Designing a minibinder for a glycoside hydrolase family 28 protein

The target is a glycoside hydrolase family 28 protein from sordariomyceta: MMIKSNEGSGTVENVVFENFIGHGNAYSLDIDSYWSSQTAAGGEGVTLTNITFTDWHGTEANGALRGPVRVVCPDTNPCTDITIENFAMWTETGDTQWYLCESAYGSGFCLKSDSDSLTSYTTTTTVSTAPTGYSAATMAADLTTAFGTTASIPIPTIPTSFFPGATPISSLAAVIYG

The starting binder has 74 residues: QERRRLMRAYMQFSGPDPDVDVQNRNPNDPGDLLVVIVTPNVQVDIPIIRPPGSSLEVEVKDGIVEVSILEDPN

Modelled complex:
């Protein structure tokens, strides 16, 4: 999962990413407010606030190359109220992984606690032990294990704007991720 | 009706409703998807390998996007 921006304005808020399961991910949790492939929009940066990452488990392909937690917020407009909880990702390759936080405030991993002063910062933390709750499950095992939440969900009446059964060719271009 | 939610992404954007595009990343695997959510200022990419017996469902309304993987009804 990636949130990409480069300067700009506006708000992304009240965000939940729940029950994400990864197998050999390149990145798991990635916020990048300096995305080099986007044209800089001008401004102090997109406001990112009240974001929760909960109930994540699985593996990174190489956690020393691309760490599972990367939260890079605008130095001029720090992210606030970010919560990373029940997040158990570990590397498939090697025995270390890193977490990167830049100007990001909340709780979990390398995030600084919210305070009266929201200053810019950059922190990288390297760890050599798996996070609490990590399990070396395979994708096949995860598909047979009861997970997720049982919810009373209405029969969907909201159309998917992209999935009517006939999708534009540009939306079906093959991209292989490991 | 009760369905098991295997994954949820919920986001609220300021301004106009985002555009949402779902791309097949691997023509040999119809479950290998990329959800791309775009506004003038931000792009959110959600790579998904959708398990068999589940459906990707997307709602866009009033600046809110919700993406779910739901277990198909029995």
């Amino acid at each position: 999962m990636m949130i990409k921006s480069n300067e700009g304005s506006g708000t992304v808020e009240n965000v939940v990413f729940e029950n994400f399961i990864g197998h050999g991910n390149a990145y798991s949790l990635d916020i990048d407010s300096y995305w080099s492939s986007q044209t800089a929009a001008g401004g102090e940066g997109v406001t990112l606030t009240n974001i929760t990452f909960t109930d994540w488990h699985g593996t990174e392909a190489n956690g020393a190359l691309r760490g599972p937690v990367r939260v890079v917020c605008p130095d001029t407009n720090p992210c606030t109220d970010i919560t990373i909880e029940n997040f158990a990702m570990w590397t498939e390759t090697g025995d270390t992984q890193w977490y990167l936080c830049e100007s990001a405030y909340g709780s979990g991993f390398c995030l600084k606690s919210d305070s009266d002063s929201l200053t810019s910062y950059t922190t990288t933390t390297t760890v050599s032990t798996a996070p609490t709750g990590y399990s070396a499950a395979t994708m096949a095992a995860d598909l047979t294990t009861a997970f997720g939440t049982t919810a009373s969900i209405p029969i969907p009446t909201i159309p998917t704007s992209f999935f009517p059964g006939a999708t534009p060719i540009s939306s079906l271009a093959a991209v292989i991720y490991g | 009706q009760e369905r098991r939610r295997l994954m949820r992404a919920y986001m609220q954007f300021s301004g106009p409703d985002p555009d949402v595009d779902v791309q097949n990343r691997n023509p040999n695997d119809p479950g290998d998807l990329l959800v791309v959510i775009v506004t003038p200022n931000v792009q959110v990419d959600i790579p998904i390998i959708r398990p068999p017996g589940s459906s990707l469902e997307v709602e866009v309304k009033d600046g809110i996007v919700e993406v779910s993987i739901l277990e198909d009804p029995n």

The site is built around exposed strand edges. The binder's first strand makes backbone hydrogen bonds with target E13, V16 and E18, and its fourth strand pairs with target M2 and K4. Their side chains cover the target's hydrophobic I3, V12, F17 and F20, while the binder's N-terminal loop lies along a target loop around F147. All structures and binding changes here are a computational model's predictions rather than observations. Each design makes replacements in the baseline, the best binder so far, and is compared with it.

What does R4K/V22L/R25F/E57A do? Predicted binding is about the same, and the baseline stays. In the binder's N-terminal loop, R4 only grazes the target, whereas lysine hydrogen-bonds to the backbone of target F147 and rests against G148. The other new side chains find no lasting partner.

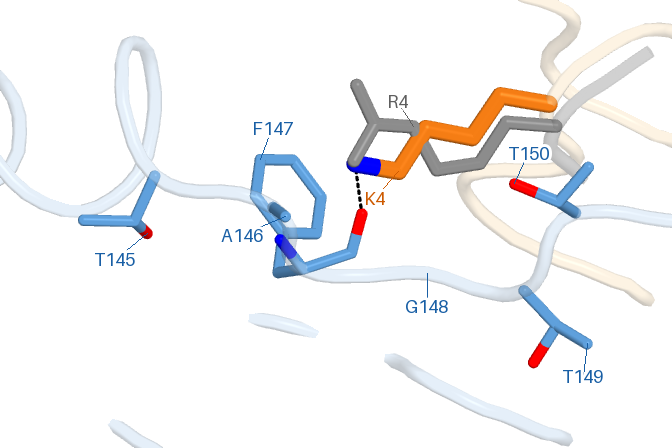
R4K, with the old side chain in gray, the new one in orange and target residues T145 to T150 in blue. These views use one predicted model apiece and draw its polar contacts as dashes; the description keeps to bonds found in a majority of the models.

What about a small polar residue there, with R4S? The modelled interface holds level. Serine gives up arginine's faint contacts with the target loop, which suggests that they contribute little in this setting.

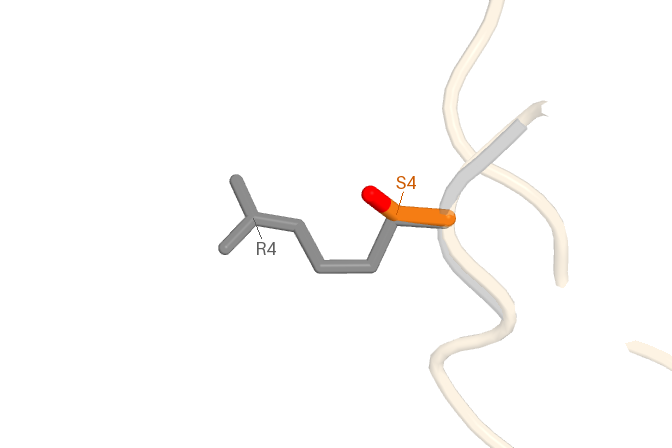
R4S, with the old binder laid onto the new pose and no target residue near enough to draw.

How does R4T/Y10M fare? It is computed to be neutral. Threonine meets target G148. On the first strand, methionine loses tyrosine's packing against target N14 but keeps the backbone hydrogen bond to V16, which needs no particular side chain.

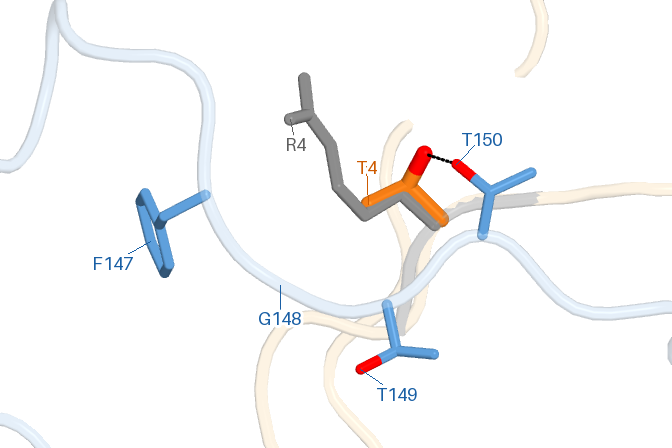
R4T beside target F147 to T150, with the old binder laid onto the new pose.

Do the larger hydrophobic residues of V22F/V44L matter? Predicted binding hardly changes, so the starting design remains the baseline. On the second strand, phenylalanine reaches target F163 and I169, where valine only brushed F162. Binder L44 still meets target I3. Binder M11 and V42, however, lose target F17 and V12 respectively, so gains and losses may cancel.

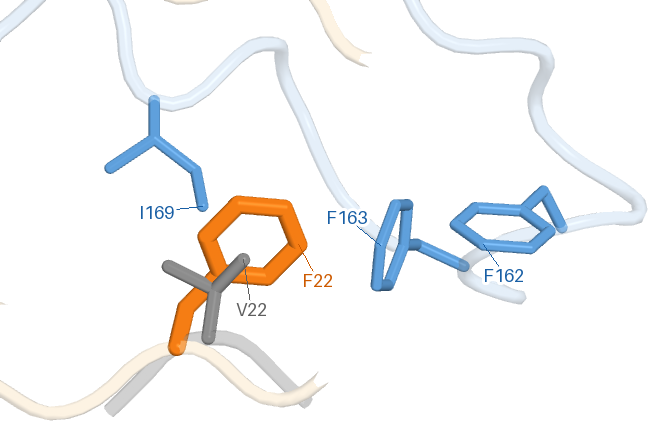
V22F with target F162, F163 and I169.

What happens when V42Y puts a ring on the fourth strand? The design is predicted to bind worse. Tyrosine keeps valine's contact with target V12, adds G10, T11 and V46, and hydrogen-bonds to the backbone from S9 to T11. These gains do not explain the result. The binder shifts, so accommodating the ring may carry a cost.

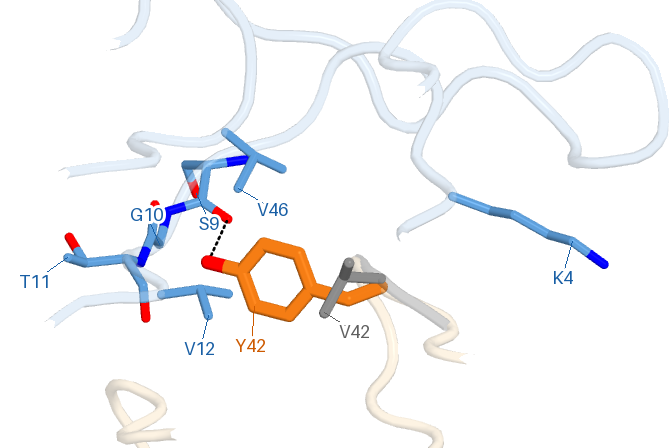
V42Y among target S9 to V12 and V46, with the old binder laid onto the new pose.

And a hydrophobic residue in the N-terminal loop, R4I? The modelled interface improves, and this becomes the baseline. Isoleucine settles against target S152 and the binder repositions. Its R5 loses a backbone bond to target T149, but its V22 and R50 reach target Y177 and G178, and its L56 makes a backbone bond with Y177. Since designs with lysine, serine or threonine here bring no gain, the benefit may come from isoleucine's nonpolar bulk and the accompanying shift.

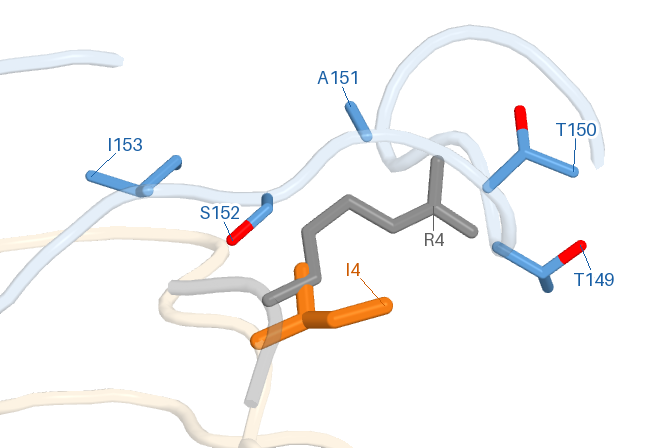
R4I near target T149 to I153, with the old binder laid onto the new pose.

Where does R8N/V42D/R50H/E59N lead? It gives a poorer predicted binder. Binder positions 8, 50 and 59 lose their packing against target P156, G178 and A174 respectively. Aspartate still sits against target V12 and V46, and a charge is probably costly in such nonpolar company, though no single replacement can be blamed.

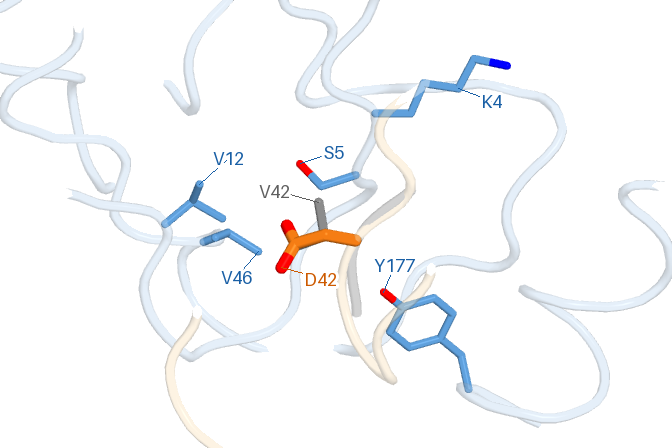
V42D near target K4, S5, V12 and V46, with the old binder laid onto the new pose.

Does E71V, on the sixth strand, make a difference? It is computed to be unfavorable. Glutamate only skims target F147, and valine has no stable contact. The effect seems indirect, as binder L56 loses its backbone bond to target Y177 and binder E57 leaves target I176.

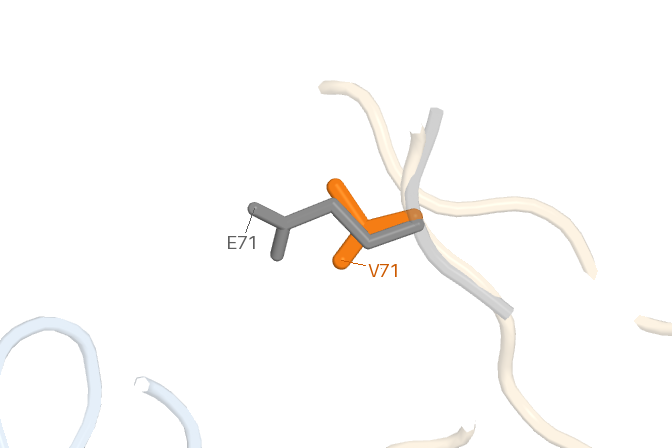
E71V, with the old binder laid onto the new pose and no target residue within drawing range.

How about N41D/V42I/V44I/P47N, in and beside the fourth strand? The modelled interface deteriorates. Aspartate touches target G8 but lacks asparagine's hydrogen bond to the S9 backbone. Binder I42 adds target I3 and S5 to valine's contacts, binder I44 keeps target I3, and position 47 loses a slight contact with target M1. The missing hydrogen bond and the extra bulk at 42 are both plausible causes.

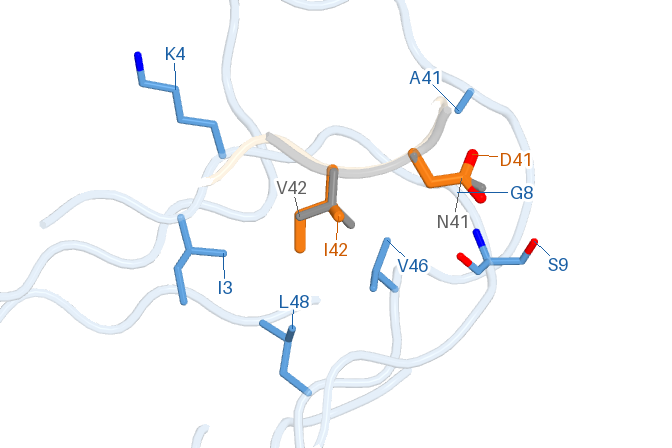
V42I and N41D with target I3, G8, S9 and V46, the old binder laid onto the new pose.

What does reversing a charge with E57K do? Predicted binding stays about level, and the baseline still carries only R4I. This fifth-strand side chain exchanges target I176 for A174, with no salt bridge in either case, so its charge appears unimportant.

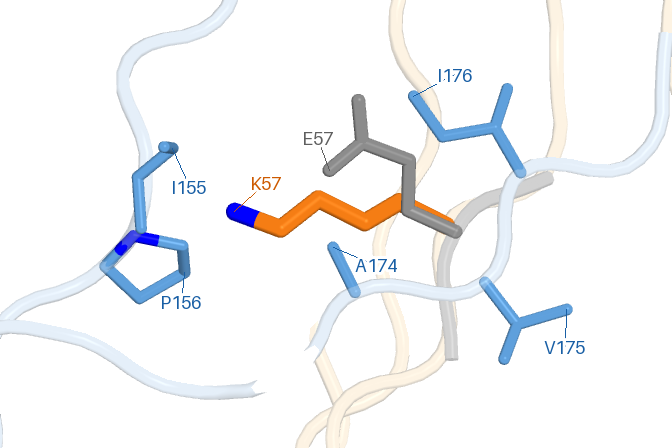
E57K near target A174, V175 and I176.

What follows from E2R/I4R/I48H/S68N, which returns arginine to position 4? This is a better predicted binder, and the whole set is carried forward. Binder R4 trades isoleucine's contact with target S152 for a hydrogen bond to the F147 backbone. Binder H48, on the fourth strand, newly grazes target N19, position 2 stays marginal and position 68 has no regular partner. The contacts with target Y177 and G178 that came with R4I disappear, so they seem dispensable. The contacts do not clearly explain the gain, and arginine cannot take the credit alone.

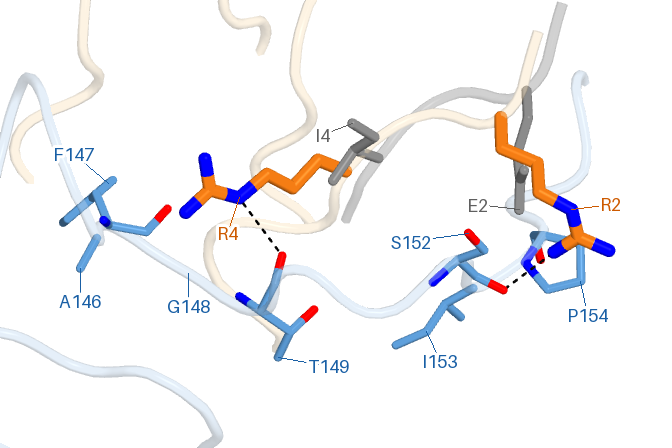
I4R and E2R near target F147, G148 and S152, with the old binder laid onto the new pose.

How does D19S/V42M compare? It is predicted to bind worse. Neither residue at binder position 19 engages the target. Methionine keeps target V12 and V46 and adds S5, but binder S14 loses its packing and side-chain hydrogen bond with target T11. A longer residue at 42 may disturb that neighboring contact.

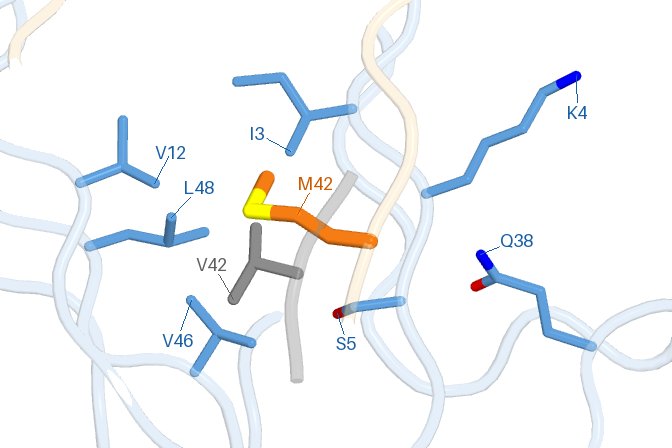
V42M among target S5, V12 and V46.

What comes of D19Y/N41H? The pair is computed to be favorable and joins the baseline. In the loop before the fourth strand, histidine keeps asparagine's contact with target G8 and its bond to the S9 backbone. It adds packing against target S9 and A41, a hydrogen bond to the S9 side chain and, through its own backbone, one to Q38. A polar ring can both pack and hydrogen-bond, which suits this small-residue loop. Binder Y19 merely brushes target G165, so histidine is the likelier contributor, although it is not tested alone.

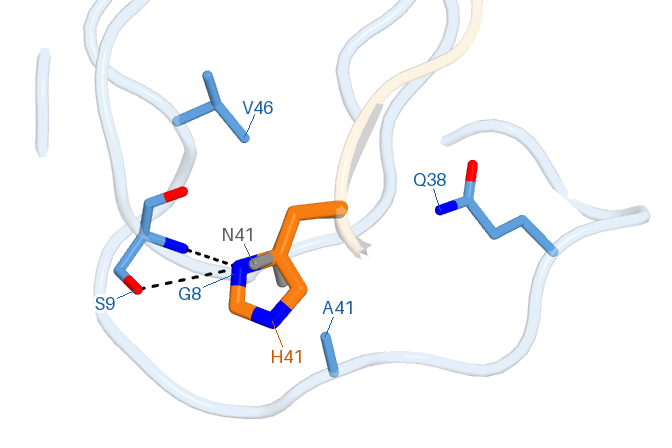
N41H with target G8, S9, Q38 and A41.

Does replacing a loop glycine, G31N, change anything? The prediction is essentially unchanged, and the replacement is not kept. Neither residue holds a contact with the target, and a new one between binder I49 and target M139 brings no clear benefit.

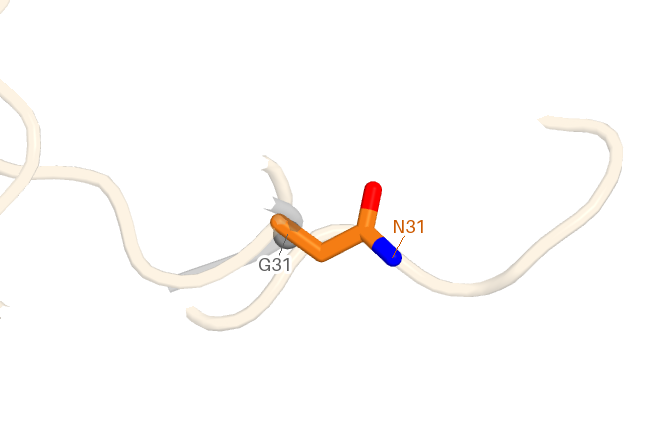
G31N, with the old binder laid onto the new pose and no target residue close enough to show.

What is the effect of R5K/A9V/P47A/L56F? The modelled interface deteriorates. On the first strand, valine adds target F20 to alanine's contact with F17. Meanwhile binder position 47 loses target M1, position 5 skims less of the target, position 56 remains unengaged, and binder H41 parts from target A41. Crowding at position 9 or the lost packing could be responsible.

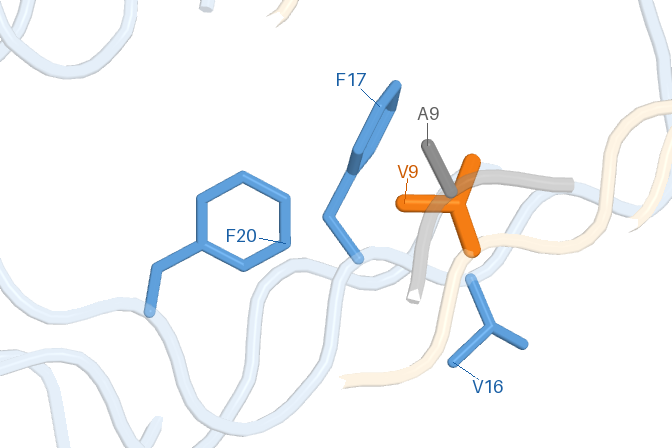
A9V beside target V16, F17 and F20.

And Y10H/S55T? The result is computed to be neutral, leaving the baseline in place. Like methionine earlier, histidine keeps the backbone bond to target V16 while giving up N14, suggesting that the backbone matters most here. Binder position 55 has no persistent contact before or after.

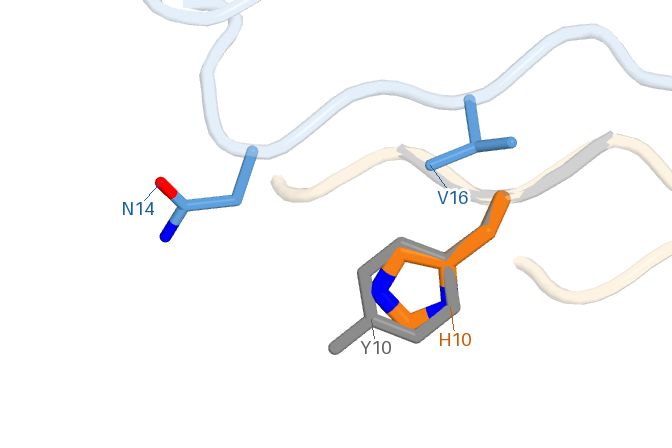
Y10H with target N14 and V16, the old binder laid onto the new pose.

What does L6T/M7V/P18I/V42W do? It is predicted to bind far worse. The binder can no longer be placed reliably, so its new contacts are unknown. In the baseline, binder M7 and V42 rest against target F20 and V12, while binder L6 and P18 make little or no contact. Shortening M7 while putting tryptophan at 42 may disrupt both pairing strands.

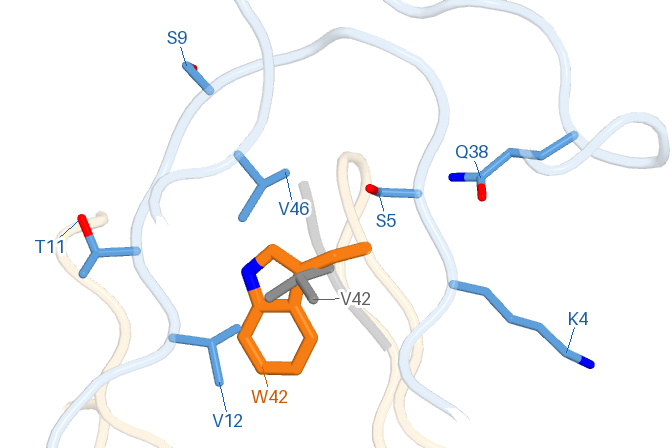
V42W with target K4, S5, V12 and V46.

The best design overall carries E2R/D19Y/N41H/I48H/S68N, has a confidently modelled interface and is predicted to bind far better than the start: QRRRRLMRAYMQFSGPDPYVDVQNRNPNDPGDLLVVIVTPHVQVDIPHIRPPGSSLEVEVKDGIVEVNILEDPN

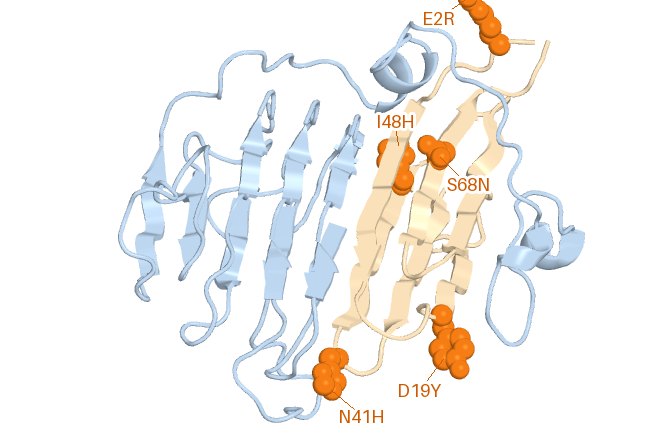
The final complex, with the target in pale blue, the binder in pale orange and side chains that differ from the start as orange spheres.

So what does this target want? The predictions favor backbone pairing through binder R8, Y10, Q12 and S14 on one side and Q43 and D45 on the other, with D45 also forming a salt bridge to target K4. They favor keeping nonpolar binder M7, A9, M11, F13, V42, V44 and I46 over target I3, V12, V15, F17 and F20, although several of these are never varied. At binder position 41, they favor a residue that hydrogen-bonds to target S9 and packs beside it, as histidine does. Binder positions 4, 10 and 57 are more tolerant, with isoleucine at 4 helping in the starting context.

The predictions argue against added bulk or charge at binder position 42. Every design that replaces this valine is a poorer predicted binder, though only tyrosine is tested alone. They also disfavor E71V despite its peripheral position, and they give no reason to choose a replacement simply because it touches more of the target.